# Side-chain edits at a nanobody interface with an SseB domain protein

The target is an SseB protein N-terminal domain-containing protein from Pseudonocardiaceae.

Target sequence: MAYVPATVVAEDVAFELRRTAEGGLALPAYSTLDDLVRCCGPRQRWVSVRTEGVAECARACGADVVLWDVALPEEAFR

Starting nanobody, numbered sequentially rather than by an antibody scheme: EVQLVESGGGLVQAGGSLRLSCVASGIILSDYIIAWYRQPPGNERDWVATISRSVIAYADSVKGRFTVSRDNAKNTLYLQMNSLEPEDTATYYCWDKGTKIWGQGTLVTVSS

This is the structural model for those sequences.
Amino acid sequence: MAYVPATVVAEDVAFELRRTAEGGLALPAYSTLDDLVRCCGPRQRWVSVRTEGVAECARACGADVVLWDVALPEEAFR
Amino acid sequence: EVQLVESGGGLVQAGGSLRLSCVASGIILSDYIIAWYRQPPGNERDWVATISRSVIAYADSVKGRFTVSRDNAKNTLYLQMNSLEPEDTATYYCWDKGTKIWGQGTLVTVSS
């Protein structure tokens, strides 16, 4: 399972995309929950995604790339 | 005709575990977004968890205690409930987002 930043309202899931330096959209994904907390902060909301399904989720929400285990700047923490 | 049938509810002591089942007919569960909801006595239905092809999401109140899984061969969705609390007492429903069809519900009672 991968851990992916997302906002959940009841049954509706909205992935939280990040802008890349090139202006595209990235879907961040994390190999462990500890990595997500370390990289995104303890208040980051998330969903579990099957690892082999992460690329499909990225395409469905309009992300250009998946970025694994990337730390956010602390000012971007929730 | 699409049908969802829940089972596995019952009476359990606090700290105990139960596994609920939702058997589907008329749809293939792996292709659909299916949710578990619960309705505590005298209250509205609350969202519990959602499973799709790739995504599983949980309500904060059940994260770490409840696990959703799917057996595609049996077209069955499971809700494993661990570390049950009296506040988990409710009728549990499965729900298909695509068809808006609800199951009949299965009652879970958690005694202190």
């Amino acid at each position: 399972m991968a851990y992916v930043p997302a906002t959940v309202v009841a049954e509706d899931v909205a992935f939280e995309l990040r802008r890349t330096a090139e202006g595209g959209l990235a879907l961040p994904a994390y190999s462990t929950l500890d990595d997500l907390v370390r990289c995104c902060g303890p208040r980051q909301r998330w969903v579990s995604v099957r690892t082999e399904g992460v690329a499909e989720c990225a395409r469905a929400c309009g992300a250009d790339v998946v970025l694994w285990d990337v730390a956010l700047p602390e000012e971007a923490f929730r | 005709e699409v049908q969802l049938v829940e089972s596995g509810g019952g009476l359990v002591q606090a700290g105990g575990s139960l596994r609920l089942s939702c058997v589907a007919s008329g749809i293939i569960l792996s292709d659909y977004i299916i949710a578990w909801y619960r309705q505590p006595p005298g209250n509205e239905r609350d969202w519990v968890a959602t499973i799709s092809r790739s995504v599983i999401a949980y309500a904060d109140s059940v994260k770490g205690r409840f696990t959703v899984s799917r057996d595609n061969a049996k077209n069955t969705l499971y809700l494993q409930m661990n570390s049950l609390e009296p506040e988990d007492t409710a009728t549990y429903y499965c729900w298909d987002k695509g068809t808006k069809i609800w199951g009949q519900g299965t009652l879970v009672t958690v005694s202190s």

Every structure and binding outcome described here comes from computation, and none is measured experimentally.

## CDR2 and the target's Glu11 loop

The first design applies Thr50Arg to CDR2 of the starting nanobody and is predicted to strengthen binding. The original threonine only grazes target Glu11. Arginine reaches farther, donating a hydrogen bond to the Glu11 backbone and lying against both that residue and target Val13. Elsewhere, binder Ile56 gains contact with target Met1 and binder Lys97 forms a salt bridge with Glu11, while binder Arg53 loses its salt bridge to target Glu56. A long, positively charged side chain plausibly suits this acidic loop because it spans a gap that threonine leaves open. This design becomes the template, the best sequence so far and the basis for the next edit.

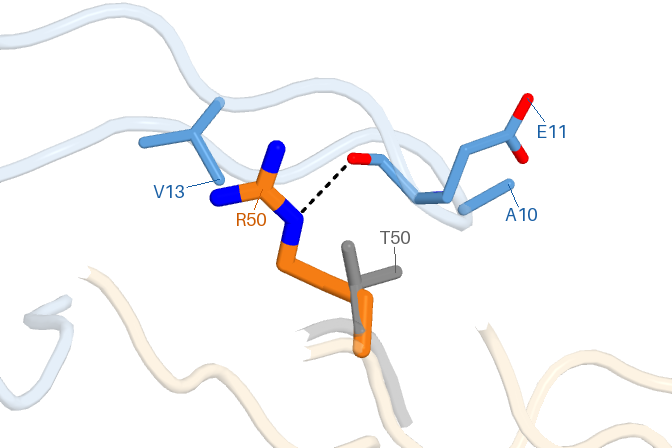
Thr50Arg beside target Ala10, Glu11 and Val13, with the old side chain in gray, the new one in orange and target residues in blue. Only one of the repeated predictions is pictured each time, with dashes for its possible hydrogen bonds; the discussion ignores those that don't recur across predictions.

## CDR2 along the target's Trp46–Val49 strand

Ile56Tyr is expected to enhance affinity over the template. Binder position 56 pairs with target Ser48 through a main-chain hydrogen bond, and its isoleucine side chain touches target Met1. Tyrosine preserves these interactions and also rests against target Arg50. An aromatic ring offers a broad, flat surface for an arginine side chain, which may account for the gain. Tyr56 joins Arg50 in the template.

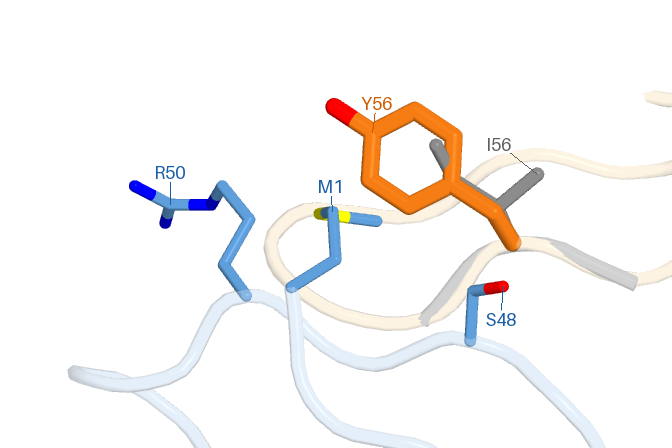
Ile56Tyr with target Met1, Ser48 and Arg50.

The design carrying Val55Leu underperforms in silico. In the template, binder Val55 sits against target Val47, and leucine extends that contact to target Val13 and Phe15. The added hydrophobic contacts do not explain the decline. One possibility is that the longer side chain fits awkwardly between binder residues 54 and 56, whose backbones are both hydrogen-bonded to the target. The template keeps valine.

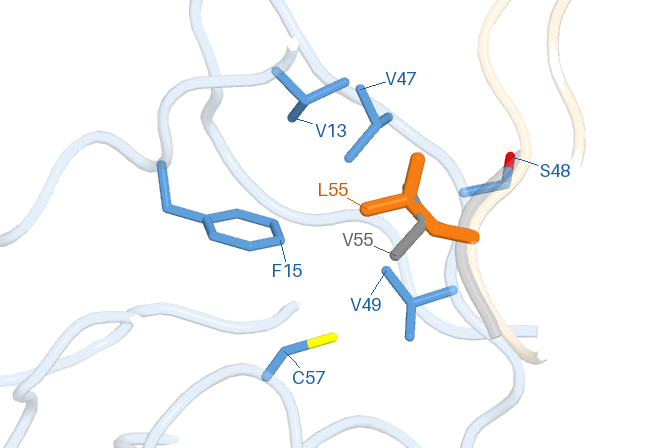
Val55Leu among target Val13, Phe15, Val47, Ser48, Val49 and Cys57.

Tyr56Leu is computed to be unfavorable. Leucine maintains the backbone pairing with target Ser48 and the contact with target Met1, but it no longer meets target Arg50. Its contacts thus resemble those of the original isoleucine, supporting the inference that tyrosine's advantage comes from reaching the target arginine. Tyr56 stays.

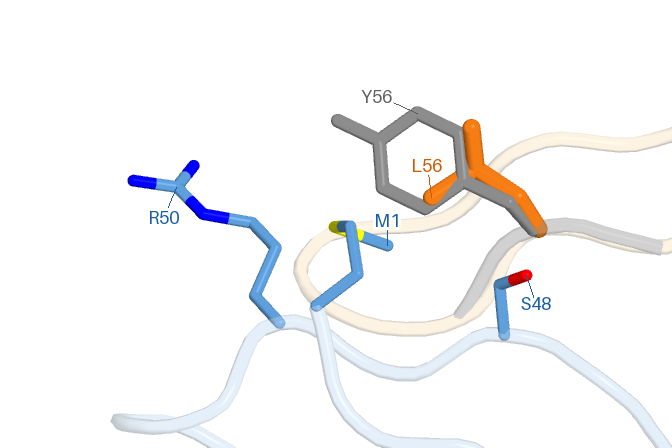
Tyr56Leu near target Met1, Ser48 and Arg50.

At the same position, Tyr56Asn is predicted to weaken binding greatly. The main-chain pairing with target Ser48 survives, and the binder backbone makes a further hydrogen bond to that serine. However, the short, polar asparagine loses contact with both Met1 and Arg50 of the target. New contacts of binder Ala57 with target Val8, and of binder Lys97 with target Glu11, do not compensate. The series suggests that side-chain coverage matters here: tyrosine covers Met1 and Arg50, the aliphatic residues cover Met1, and asparagine covers neither. The edit is dropped.

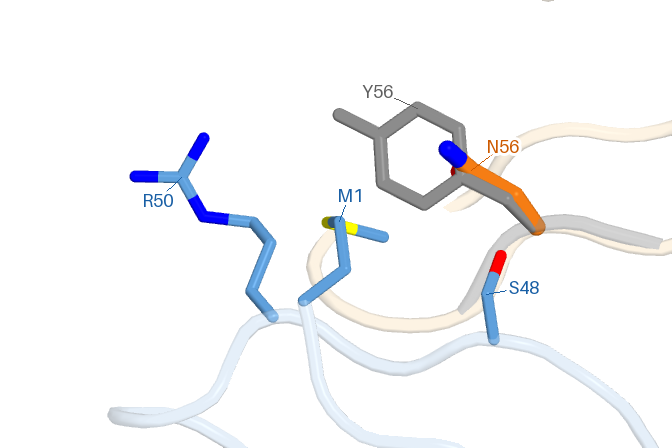
Tyr56Asn alongside target Met1, Ser48 and Arg50.

Ala57Trp is expected to reduce affinity sharply. The methyl group of binder Ala57 lies against target Val47, next to the paired backbones. With tryptophan in its place, the modelled complex has no reliable arrangement, so new contacts cannot be assigned. A reasonable inference is that the bulky indole cannot fit where the chains approach so closely. Alanine remains in the template.

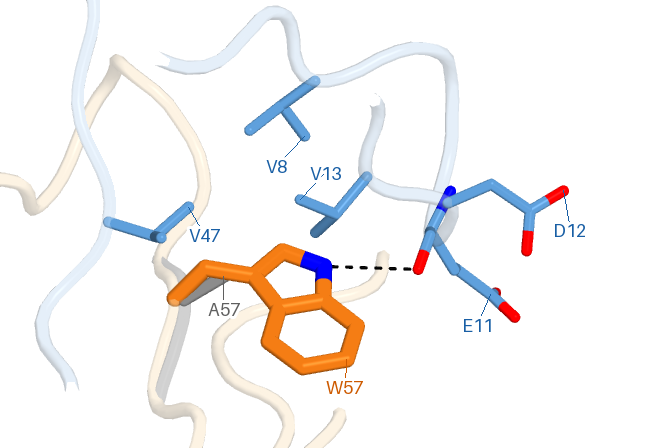
Ala57Trp with target Val8, Glu11, Asp12, Val13 and Val47.

With Val55His, the design underperforms the template by a wide margin in silico. Valine provides a compact, nonpolar partner for target Val47, whereas the histidine variant cannot be placed on the target with confidence. Histidine is larger and more polar, and it would probably find few hydrogen-bond partners in this hydrophobic patch. Together with the leucine result, this points to a site that prefers a small hydrophobic residue. Val55 is retained.

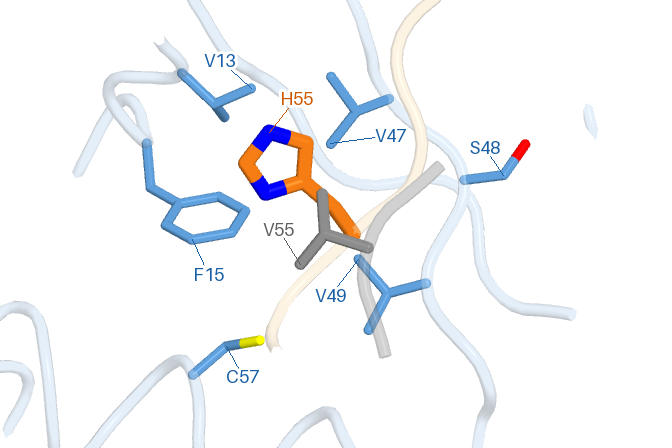
Val55His laid onto the earlier design's pose, with target Val13, Phe15, Val47, Ser48, Val49 and Cys57.

## CDR2 at the target helix and CDR3 at Glu11

Ser54Arg is computed to be strongly unfavorable. Binder Ser54 in CDR2 engages the target through a main-chain hydrogen bond with target Arg50. Arginine keeps that bond, leans on Gly53 and Glu56 of the target helix, and forms a salt bridge with Glu56. These contacts look helpful and do not explain the outcome. Placing another positive charge near target Arg50 and binder Arg53 may cost more than the salt bridge returns. The template is unchanged.

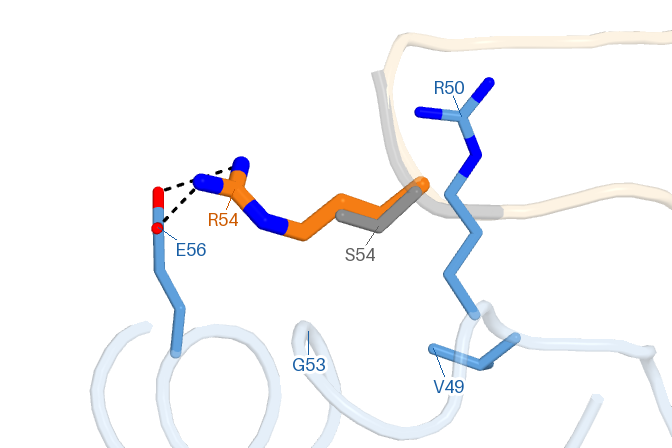
Ser54Arg beside target Val49, Arg50, Gly53 and Glu56.

In CDR3, Trp95His is predicted to weaken binding substantially. Binder Trp95 lies against target Glu11, while the smaller histidine makes no lasting contact with the target. Other interactions disappear as well: binder Arg50 no longer rests against Glu11, binder Ala57 leaves target Val47, and binder Lys97 loses its salt bridge to target Asp12. The large indole appears both to cover Glu11 and to help seat the surrounding interface. The template keeps tryptophan.

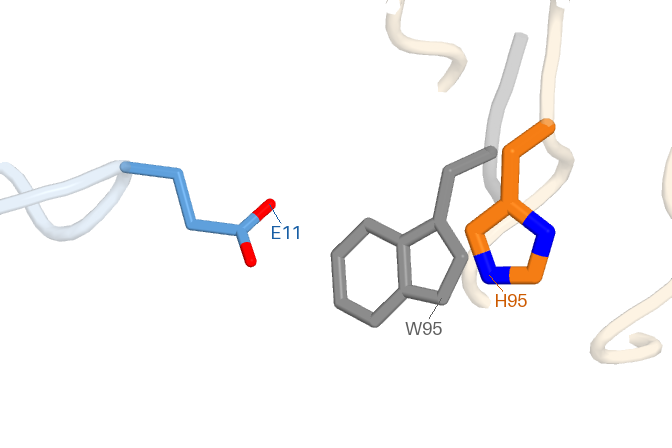
Trp95His next to target Glu11.

Back in CDR2, the Ser54Tyr design outperforms the template in silico. Tyrosine retains serine's backbone hydrogen bond with target Arg50 and adds contact with that residue and with Gly53 and Glu56 of the target helix. Glycine has no side chain, so it leaves a shallow surface on which a ring can lie. Arginine at binder position 54 reaches the same helical residues with the opposite outcome, which suggests that the benefit depends on a neutral, flat side chain that can also lie against target Arg50. Tyr54 is carried forward with binder Arg50 and Tyr56.

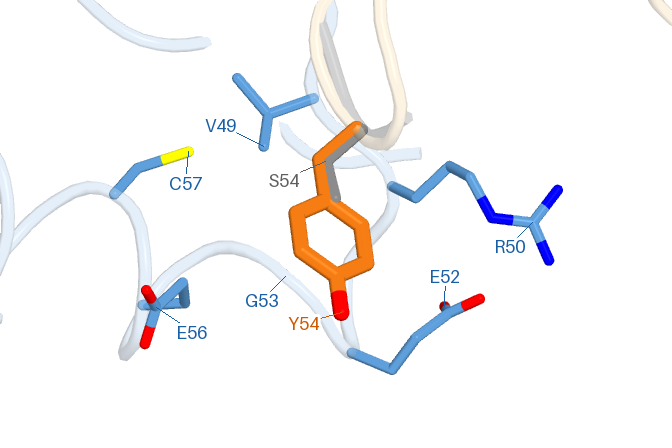
Ser54Tyr with target Val49, Arg50, Glu52, Gly53, Glu56 and Cys57.

## The CDR1 loop

Leu29Val leaves predicted affinity essentially unchanged. Neither leucine nor valine at this binder position makes a persistent contact with the target, so shortening the hydrophobic side chain removes nothing evident from the interface. The template keeps Leu29.

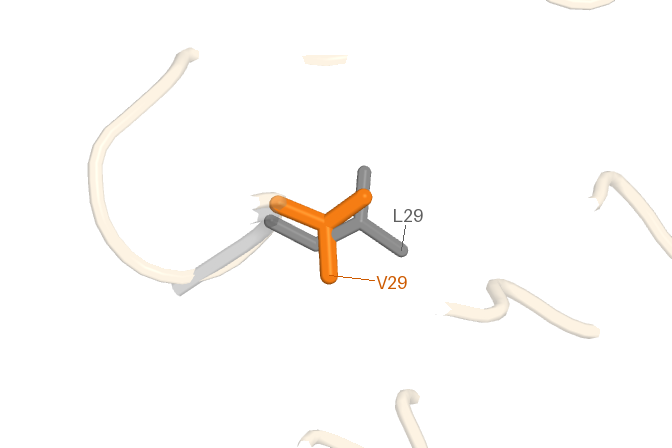
Leu29Val, with no target residue close enough to be drawn.

Asp31Glu is computed to be about neutral. The edit preserves the negative charge and lengthens the binder side chain by a methylene group. Glutamate, like aspartate, finds no stable partner on the target, so the extra reach appears to go unused. Asp31 stays.

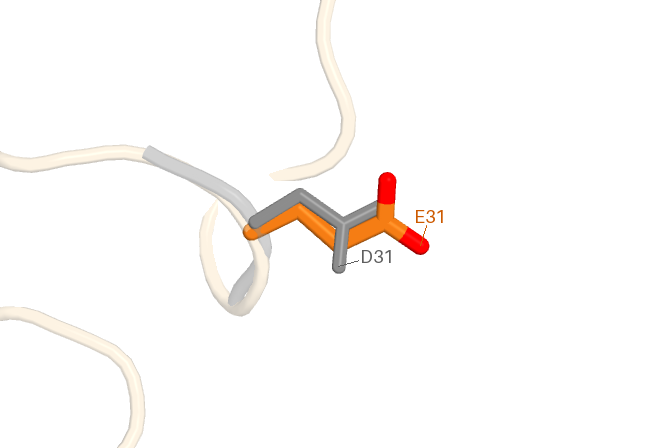
Asp31Glu on the binder, without any target residue in drawing range.

The Tyr32Asn design performs on a par with the template in silico. Binder residue 32 has no sustained contact with the target before or after the edit. The same exchange is very costly in the predictions at binder position 56, which illustrates how the value of an aromatic ring depends on what lies opposite it. The edit is not carried forward.

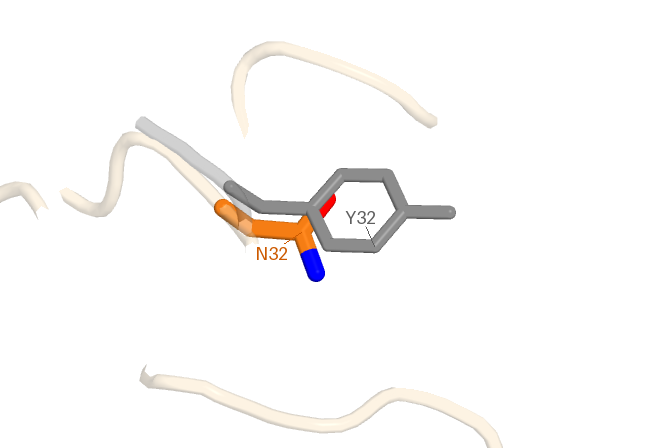
Tyr32Asn, with no target residue near enough to appear.

## CDR3 at the target's Glu11 and Asp12

Lys97Asp is expected to reduce affinity markedly. Binder Lys97 runs alongside target Glu11 and forms a salt bridge with target Asp12. Aspartate holds neither interaction, and it brings a negative charge toward these acidic residues. CDR2 loses contacts too, as binder Arg50 and Val55 separate from target Val13 and binder Ala57 from target Val47. The missing salt bridge, shorter reach and charge repulsion probably act together, although this edit cannot distinguish them. Lysine is retained.

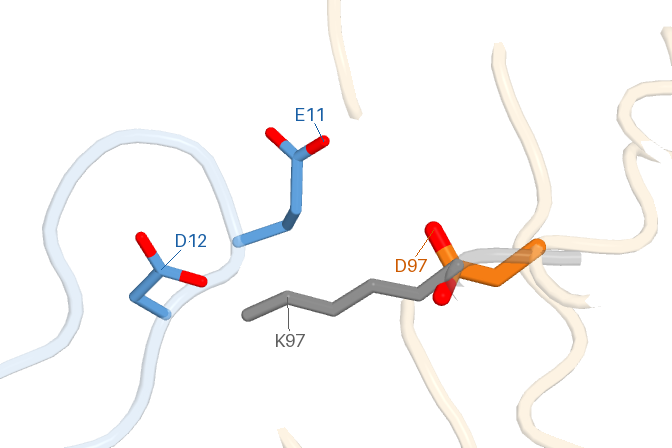
Lys97Asp opposite target Glu11 and Asp12.

## The flanks of the paired CDR2 segment

Arg53Asn is predicted to weaken binding. Both arginine and asparagine at this binder position make only glancing contact with target Arg50, so the direct contacts do not account for the difference. Losing a positive charge could lessen longer-range attraction to a target that is acidic overall, though Ser54Arg indicates that any such benefit depends on position. Arg53 remains in the template.

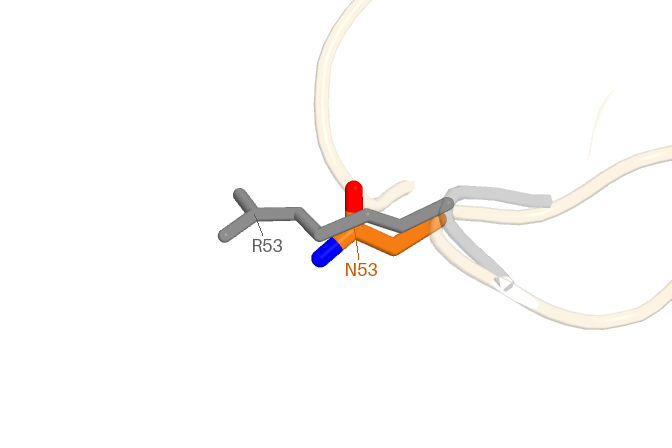
Arg53Asn, with no target residue close enough to be shown.

Ala57Val is computed to be highly unfavorable. Valine keeps alanine's contact with target Val47 and adds target Val8, while binder Val55 gains contact with target Val49. In exchange, the binder's framework residue Trp47 loses its contacts with target Ala10 and Glu11, and binder Arg50 loses target Val13. Even modest extra bulk at position 57 seems to shift the binder away from the Glu11 loop, consistent with the outcome for tryptophan at this site. The template keeps alanine.

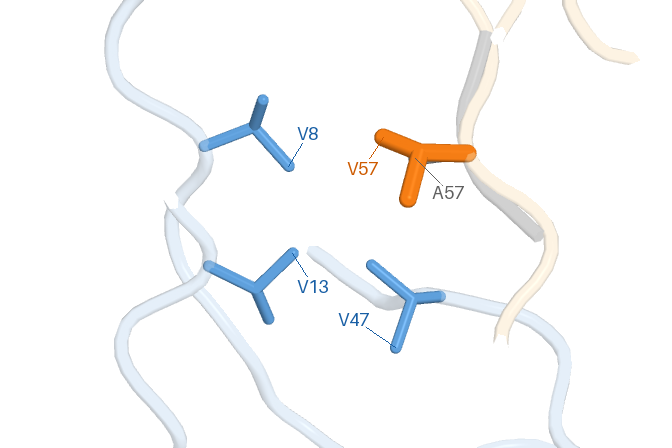
Ala57Val among target Val8, Val13 and Val47.

## The complete interface

The best design overall combines Thr50Arg, Ser54Tyr and Ile56Tyr, all in CDR2. It is predicted to bind far more strongly than the starting nanobody, and its interface is modelled with confidence.

Final sequence: EVQLVESGGGLVQAGGSLRLSCVASGIILSDYIIAWYRQPPGNERDWVARISRYVYAYADSVKGRFTVSRDNAKNTLYLQMNSLEPEDTATYYCWDKGTKIWGQGTLVTVSS

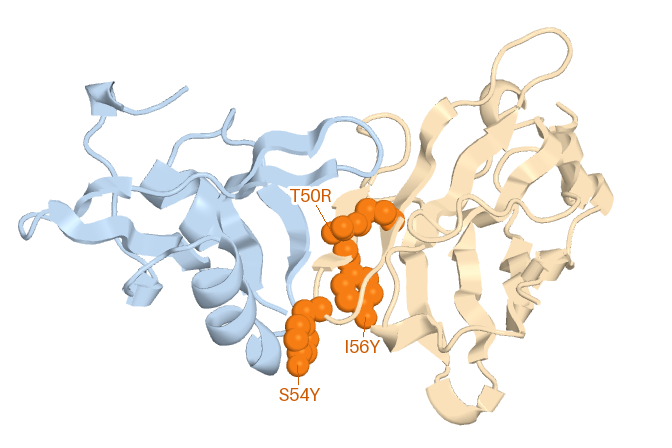
The whole final complex, with the target in pale blue, the binder in pale orange and the side chains that differ from the start as orange spheres.

The predictions favor a binder whose CDR2 backbone pairs with target Ser48 and Arg50, with aromatic side chains at the pairing positions. Binder Tyr54 covers target Arg50 and the helix surface at Gly53 and Glu56, while binder Tyr56 covers target Met1, Ser48 and Arg50. The alternating binder positions do best with small, nonpolar residues: Val55 against target Val13 and Val47, and Ala57 against target Val47.

Around the target's acidic Glu11 and Asp12, the predictions favor long, positive side chains at binder positions 50 and 97 and a large aromatic residue at 95, supplied here by arginine, lysine and tryptophan. Binder Arg53 is also preferred to asparagine despite its marginal contact. In the binder framework, Tyr37 hydrogen-bonds to target Glu11, Trp47 meets target Val8, Ala10 and Glu11, and Lys63 touches target Trp46, but alternatives at these positions are untested. The sampled CDR1 edits make little computed difference.

The predictions disfavor extra bulk at binder positions 55 and 57, smaller nonaromatic residues at 56, arginine at 54, histidine at 95 and a negative charge at 97. Added contacts alone are a poor guide on this target, and the favored side chains are those whose size, shape and charge appear to suit the strand pairing and the acidic loop together.